The target is a DUF4325 domain-containing protein from Fusobacteriaceae, possibly a single domain of it: MTIKIINFIEHGPEVLFNKISENLKKKKNIILDFHSLESLNYGFLEESIGKLLDSYTFEALQFKITFKNVDVGIKEMLAKIIKEKSL

The binder is a nanobody, starting from this sequence: EVQLVESGGGVVQPGGSLRLSCAASGFPIRFLIMYWYRQAAGIERELIASIDFAGITNYVDSVKGRFTISRDNSENTMYLQMNSLRAEDTGLYYCAADLVFAGVNLGFYWGQGTLVTVSS

This is the structural model for those sequences.
Amino acid sequence: MTIKIINFIEHGPEVLFNKISENLKKKKNIILDFHSLESLNYGFLEESIGKLLDSYTFEALQFKITFKNVDVGIKEMLAKIIKEKSL
Amino acid sequence: EVQLVESGGGVVQPGGSLRLSCAASGFPIRFLIMYWYRQAAGIERELIASIDFAGITNYVDSVKGRFTISRDNSENTMYLQMNSLRAEDTGLYYCAADLVFAGVNLGFYWGQGTLVTVSS
Repeated sequence: MTIKIINFIEHGPEVLFNKISENLKKKKNIILDFHSLESLNYGFLEESIGKLLDSYTFEALQFKITFKNVDVGIKEMLAKIIKEKSL
Repeated sequence: EVQLVESGGGVVQPGGSLRLSCAASGFPIRFLIMYWYRQAAGIERELIASIDFAGITNYVDSVKGRFTISRDNSENTMYLQMNSLRAEDTGLYYCAADLVFAGVNLGFYWGQGTLVTVSS
């Protein structure tokens, strides 16, 4: 299942979180495609992808989710979120 | 910030043993892929052993059967047990760690190294 992050920017982080969560509950492998995004609001990432770590372990997400086309600035934000949520 | 500090290096005779430690701080090692590298004088740093999230280990042929990588997630420390040491094992030993999440490298971290000298 490929989810293009750019298609969710206008709908908010909760809609993205729910879409990812639906597919995780169906035990599907998920590709999160950041194509066309050079930057992204930190709060958007935290409340969508980061919020998954409230319900799923790092190990569970590590093997079900694949990031694609992640720009360096977004990679840095993801790194910060993952480190903070895994402490 | 993830920080790695090696210890346990020293001078040992051929055939002897040493146990290296890599103490991590700033992030739990259970979420890291961890490595030992070594560097002899005038040579590029080489990977010698690795351990992943599931505890699966890999070794280069030159150390296989003599060296054992392990980790203790409760002490946030990785180890390298080195047995049957040879003069060619002399070098600076580095621990390293890779934070990979969802197929993306989010950070790679190095220790400062600990010196192992094998000489008679």

The target site spans two helical stretches, F58 to Q62 and K75 to S86, the strand I65 to F67, and loop residue L87. Numbering is sequential along each chain, without an antibody scheme. All structures and outcomes here are computed, and none has been checked by experiment. The starting design is the first template, and any mutant that scores above the template replaces it.

The first mutant, R30G/F101Y, changes a CDR1 arginine that grazes target E59 and a CDR3 phenylalanine lying among target F58, L61, Q62, F67 and I82. It scores far below the template. No reliable complex emerges. A hydroxyl may suit that largely nonpolar pocket poorly, but glycine could also loosen CDR1.

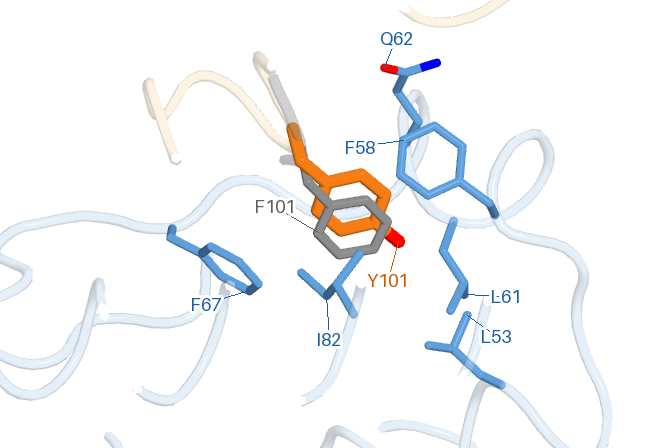
F101Y among target F58, L61, F67 and I82, with the old side chain gray, the new one orange and target residues blue. Only one of the repeated predictions is pictured each time, with dashes for its possible hydrogen bonds; only those that persist from model to model count as bonds in the text.

F31R replaces a CDR1 ring resting on target F58, E59 and S86. Predicted affinity increases, and the change is carried forward. Arginine keeps those contacts while adding a salt bridge to E59 and a hydrogen bond to the S86 backbone. Its long stem probably stands in for the ring, leaving the charged tip to satisfy polar partners.

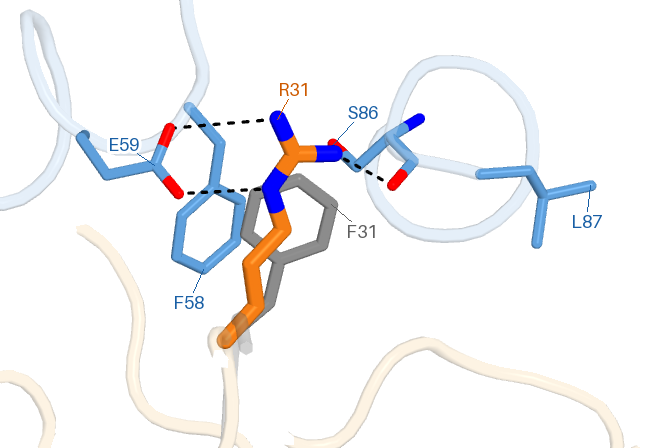
F31R beside target F58, E59 and S86.

R31H/F101M/N105S alters that arginine, the ring in the nonpolar pocket, and a CDR3 asparagine that brushes target K75. The calculation disfavors it. Histidine hydrogen-bonds to target E59 but lacks the salt bridge and S86 contacts, methionine misses target Q62, and serine still brushes K75. Either of the first two changes could be responsible.

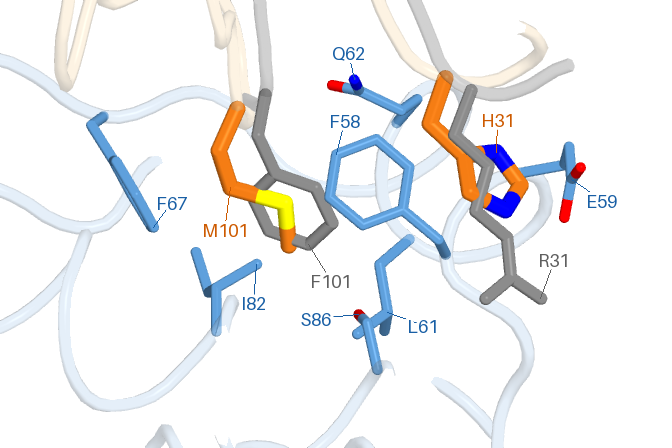
F101M and R31H with target F58, E59, Q62 and F67.

A102F changes a CDR3 alanine that lies against target I65, T66 and F67 and shares backbone hydrogen bonds with Q62 and F67. Predicted affinity decreases sharply. The binder cannot be placed with confidence, plausibly because such close backbone pairing leaves no room for a ring.

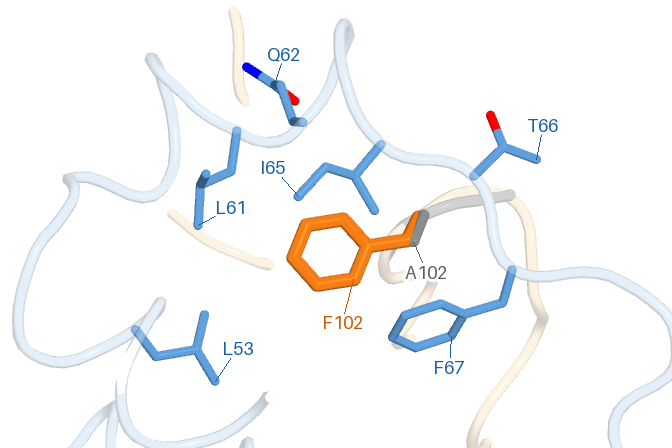
A102F at target I65, T66 and F67.

R31Q puts a neutral amide where the binder's arginine bridges target E59 and the S86 backbone. This mutant scores below the template. Glutamine still lies against target F58 and E59 but makes neither polar link, suggesting that packing is only part of what arginine supplies.

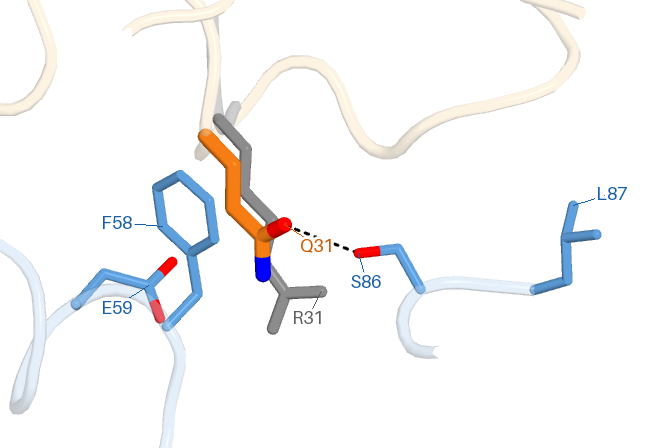
R31Q near target F58, E59 and S86.

L106V shortens a CDR3 leucine that sits on target A79 and I82. It is strongly disfavored by the calculation. Valine touches A79 and K83 instead, and binder F101 picks up target L53. A shorter side chain branched near the backbone probably fits this helix face less well.

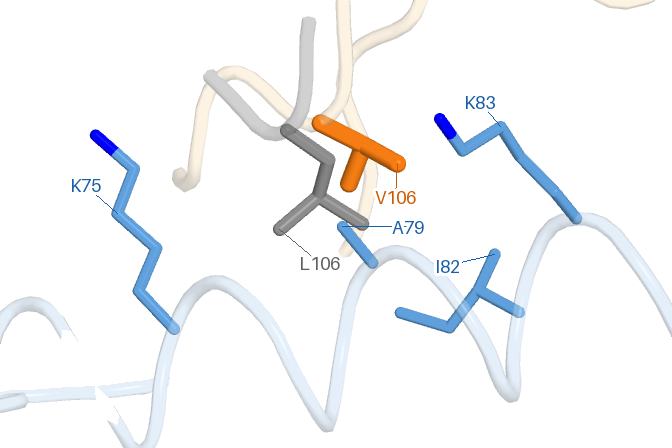
L106V against target A79, I82 and K83.

R31H now comes alone, replacing the arginine that meets target F58, E59 and S86. Predicted affinity decreases. Histidine retains F58 and hydrogen-bonds to E59, but gives up the salt bridge and S86, as might be expected of a shorter, mostly uncharged side chain.

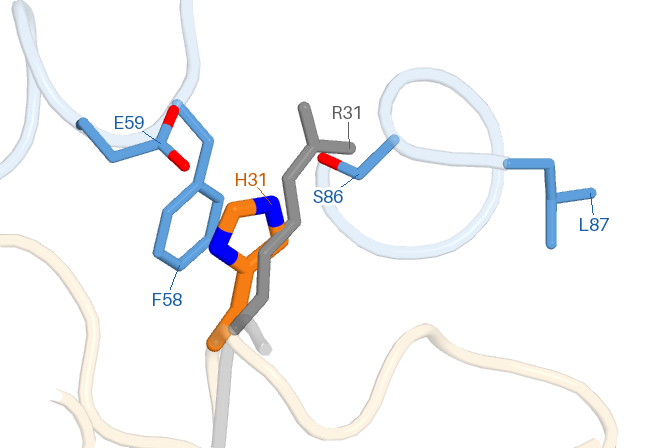
R31H beside target F58, E59 and S86.

F53R/L99F/L106I changes a CDR2 ring on target Q62 and F63, a CDR3 leucine on target F58 and K83, and the leucine on target A79 and I82. The combination scores far below the template. Arginine hydrogen-bonds to Q62, the new phenylalanine spreads onto A79 and I82, and isoleucine trades I82 for K75. Binder V100 loses its backbone bond to Q62, so CDR3 may be reseated, though no single change can be blamed.

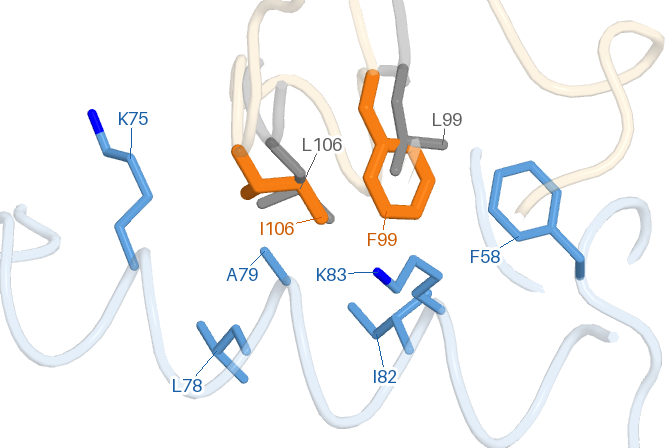
L99F and L106I with target F58, K75, A79 and I82.

In F27M/A102M, methionines replace a CDR1 ring on target K83 and S86 and the alanine against the target strand. The calculation strongly disfavors the pair and finds no dependable binding arrangement. Crowding at binder position 102 would agree with A102F, but the lost ring may also matter.

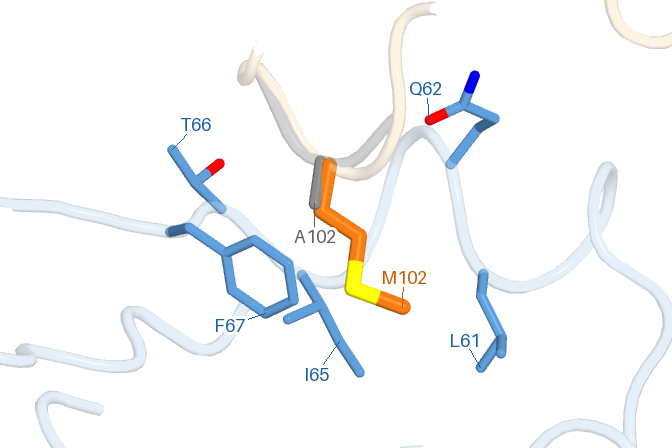
A102M at target I65, T66 and F67.

F53Q/F108N exchanges two rings for amides, the first on target Q62 and F63, the second in CDR3 without a lasting contact. It scores above the template, and both changes are kept. Glutamine hydrogen-bonds to Q62 as binder V100 loses its own bond there, while asparagine stays clear of the target. The gain could reflect the new bond or less exposed nonpolar surface.

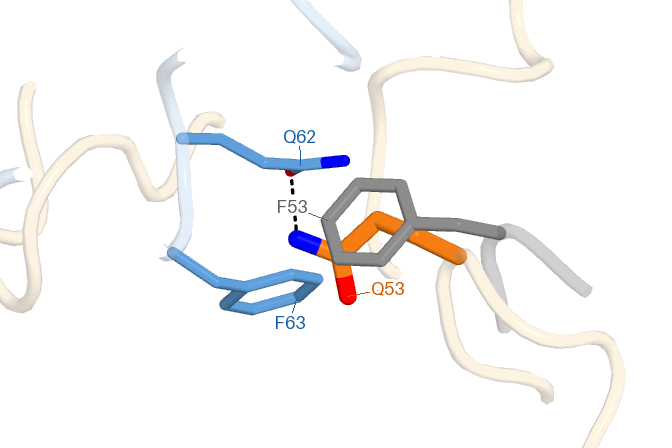
F53Q beside target Q62 and F63.

L106V returns on this new template, again shortening the leucine on the target helix around A79. Predicted affinity decreases steeply. Valine holds only A79, and binder Q53 loses its bond to target Q62. The same result in two backgrounds suggests that leucine's reach matters.

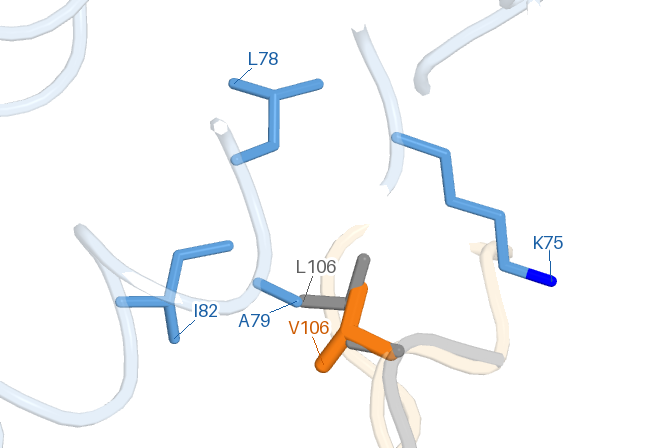
L106V near target K75, L78, A79 and I82.

F27S swaps the ring on target K83 and S86 for a small polar group. The mutant scores far below the template. Serine makes no stable contact, and binder L99 and Y109 both let go of K83. New contacts elsewhere, including a backbone bond from binder L106 to K83, apparently cannot replace the ring's packing.

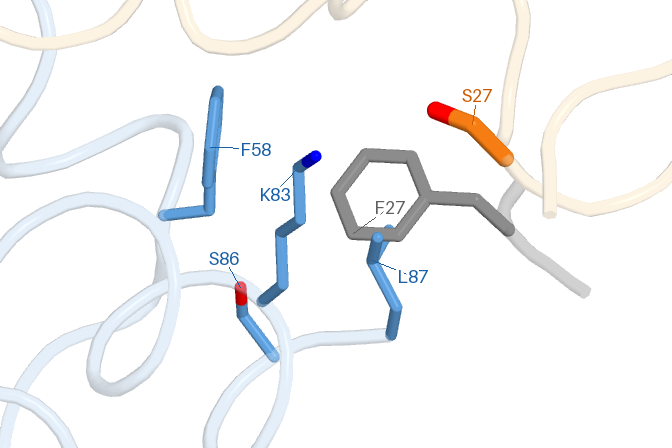
F27S with target F58, K83 and S86.

V100Y/N105S/G107A changes three CDR3 residues: the valine skims target F58 and Q62, the asparagine skims target K75, and the glycine has no regular partner. The calculation favors this mutant, which becomes the template. The new residues make only marginal contact, but their neighbors shift. Binder F27 trades target S86 for F58, binder L99 gains target A79, and binder L106 trades target I82 for F67. An effect on loop shape is possible, though the contacts do not clearly explain the gain.

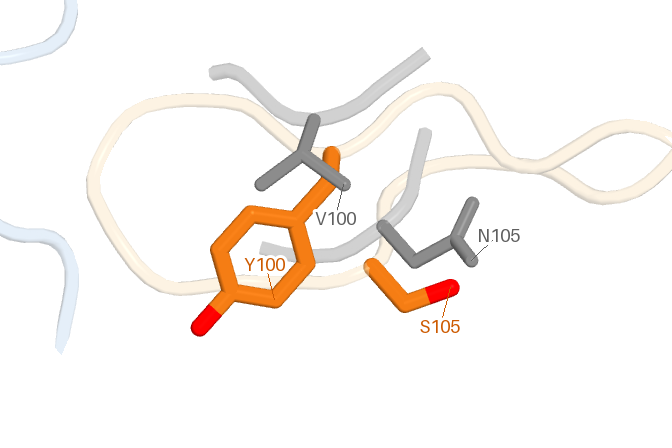
V100Y and N105S, with no target residue close enough to draw.

L32Y/Q53R/Y100G changes a CDR1 leucine with no steady partner, a glutamine grazing target Q62, and a tyrosine grazing target F58 and Q62. Predicted affinity decreases greatly. Arginine meets F58 and hydrogen-bonds to Q62, but the new tyrosine edges up to target K83 and binder F27 loses both F58 and K83. Bulk at position 32 may displace F27, and glycine may slacken CDR3.

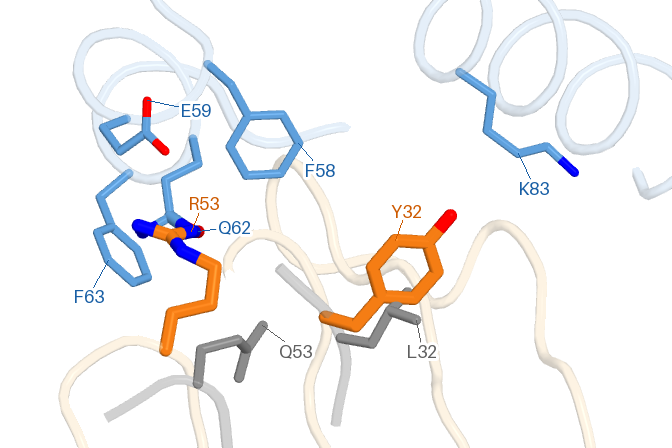
Q53R and L32Y with target F58, Q62 and K83.

S105W/L106W/Y109Q replaces a serine just touching target K75, the leucine now against target F67, K75, L78 and A79, and a CDR3 tyrosine hydrogen-bonded to target K83. It is heavily disfavored by the calculation, with no trustworthy complex. Tryptophan may overfill the leucine's space, although the three effects cannot be separated.

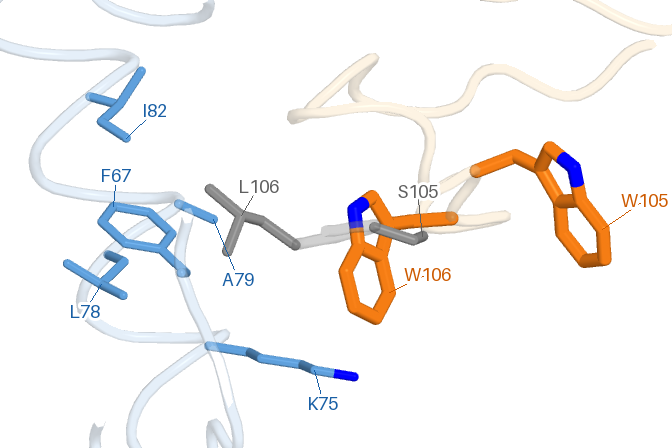
L106W and S105W laid onto the template's pose, near target F67, K75, L78 and A79.

L99W/V104F enlarges two CDR3 residues, the leucine on target F58, A79 and K83 and the valine on target F67 and K75. The pair scores far below the template. Tryptophan exchanges A79 for S86, phenylalanine adds target V70, and binder F27 comes off F58 and K83. The tryptophan may be intruding on that ring's space.

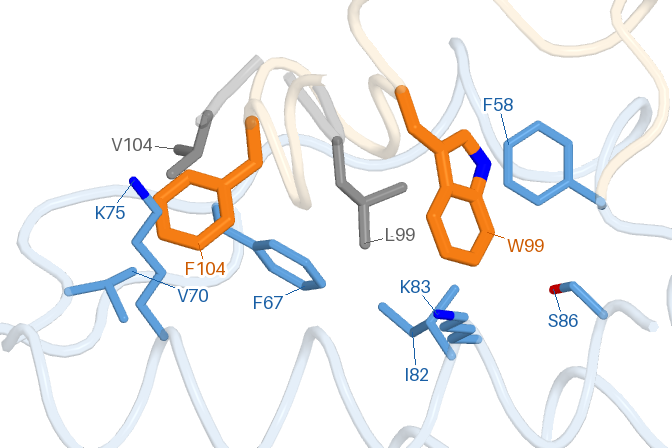
L99W and V104F with target F58, F67, V70, K83 and S86.

L32Y/A54L alters a CDR1 and a CDR2 residue, neither in steady contact with the target. A large decrease in predicted affinity follows. Leucine reaches target F63 and tyrosine brushes target K83, while binder F27 again loses its partners. The resemblance to the earlier L32Y mutant points to the tyrosine without isolating it.

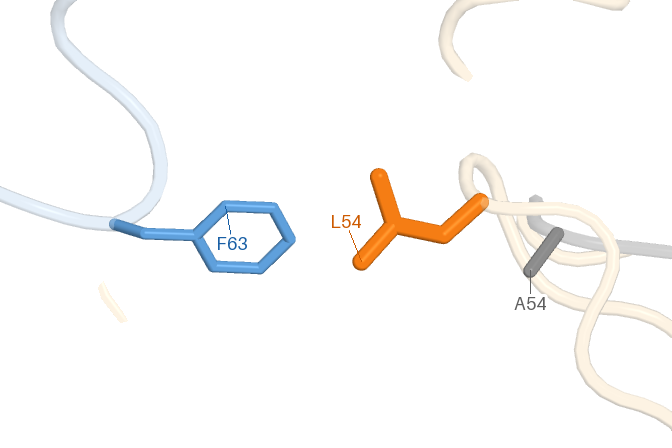
A54L beside target F63.

L32F/Y100V/V104T changes the same CDR1 leucine, the tyrosine skimming target F58 and Q62, and the valine on target F67 and K75. The calculation strongly disfavors it. Positions 100 and 104 keep their partners, but phenylalanine settles on target K83. Binder F27 loses F58 and K83, and binder R30 loses a salt bridge to target E59. A ring at position 32 again seems to compete with F27.

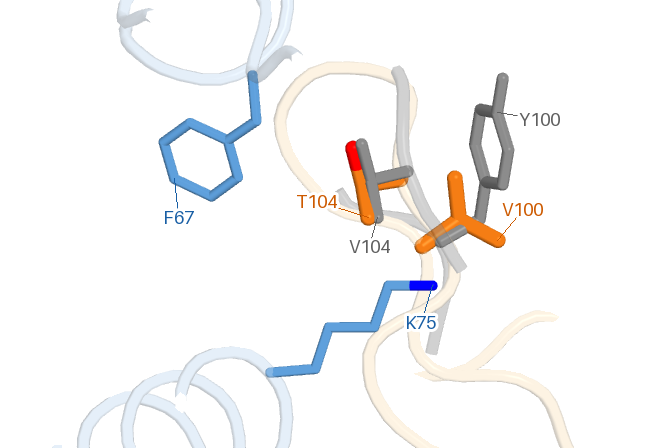
V104T and Y100V with target F67 and K75.

R31V replaces the arginine that lies on target F58 and links E59 with the S86 backbone. It scores below the template. Valine keeps only F58, and binder L99 and Y109 lose target K83. Like the other alternatives to arginine, it probably lacks the reach and charge this spot rewards.

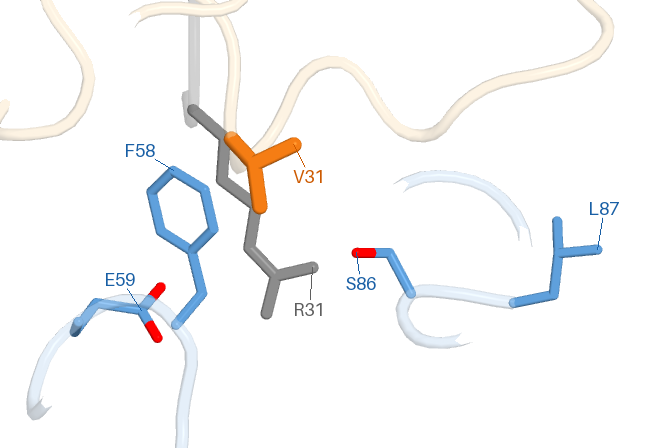
R31V near target F58, E59 and S86.

The best design overall carries F31R/F53Q/V100Y/N105S/G107A/F108N, scores far above the start and has a confidently predicted interface: EVQLVESGGGVVQPGGSLRLSCAASGFPIRRLIMYWYRQAAGIERELIASIDQAGITNYVDSVKGRFTISRDNSENTMYLQMNSLRAEDTGLYYCAADLYFAGVSLANYWGQGTLVTVSS

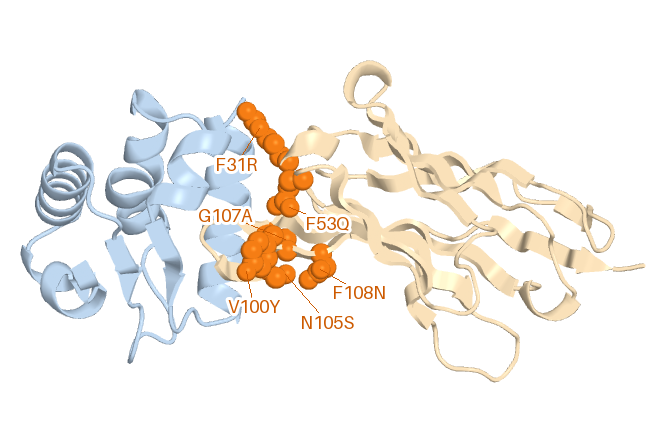
The final complex, with the target pale blue, the binder pale orange and side chains that differ from the start as orange spheres.

The predictions favor a closely fitted nonpolar core in CDR3. Binder F101 fills the pocket formed by target F58, L61, F67 and I82, and a small A102 lets the backbone pair with target F67. Medium aliphatic side chains at binder L99, V104 and L106 cover the adjoining surface, with leucine clearly preferred to valine at 106. In CDR1, they favor an aromatic ring at 27 against target F58 and K83, and arginine at 31 to reach both target E59 and the S86 backbone. Binder R30 and Y109 add polar links to target E59 and K83, respectively. The amides at 53 and 108, and V100Y/N105S/G107A, are supported only as groups.

The calculations argue most directly against shrinking binder 27 or 106, enlarging 102, or replacing arginine at 31. Rings at 32 or 99, tryptophan at 106 and substitutes for F101 also look unfavorable, though that evidence comes only from combined changes. Added contacts do not raise predicted affinity in any mutant where binder F27 comes off the target.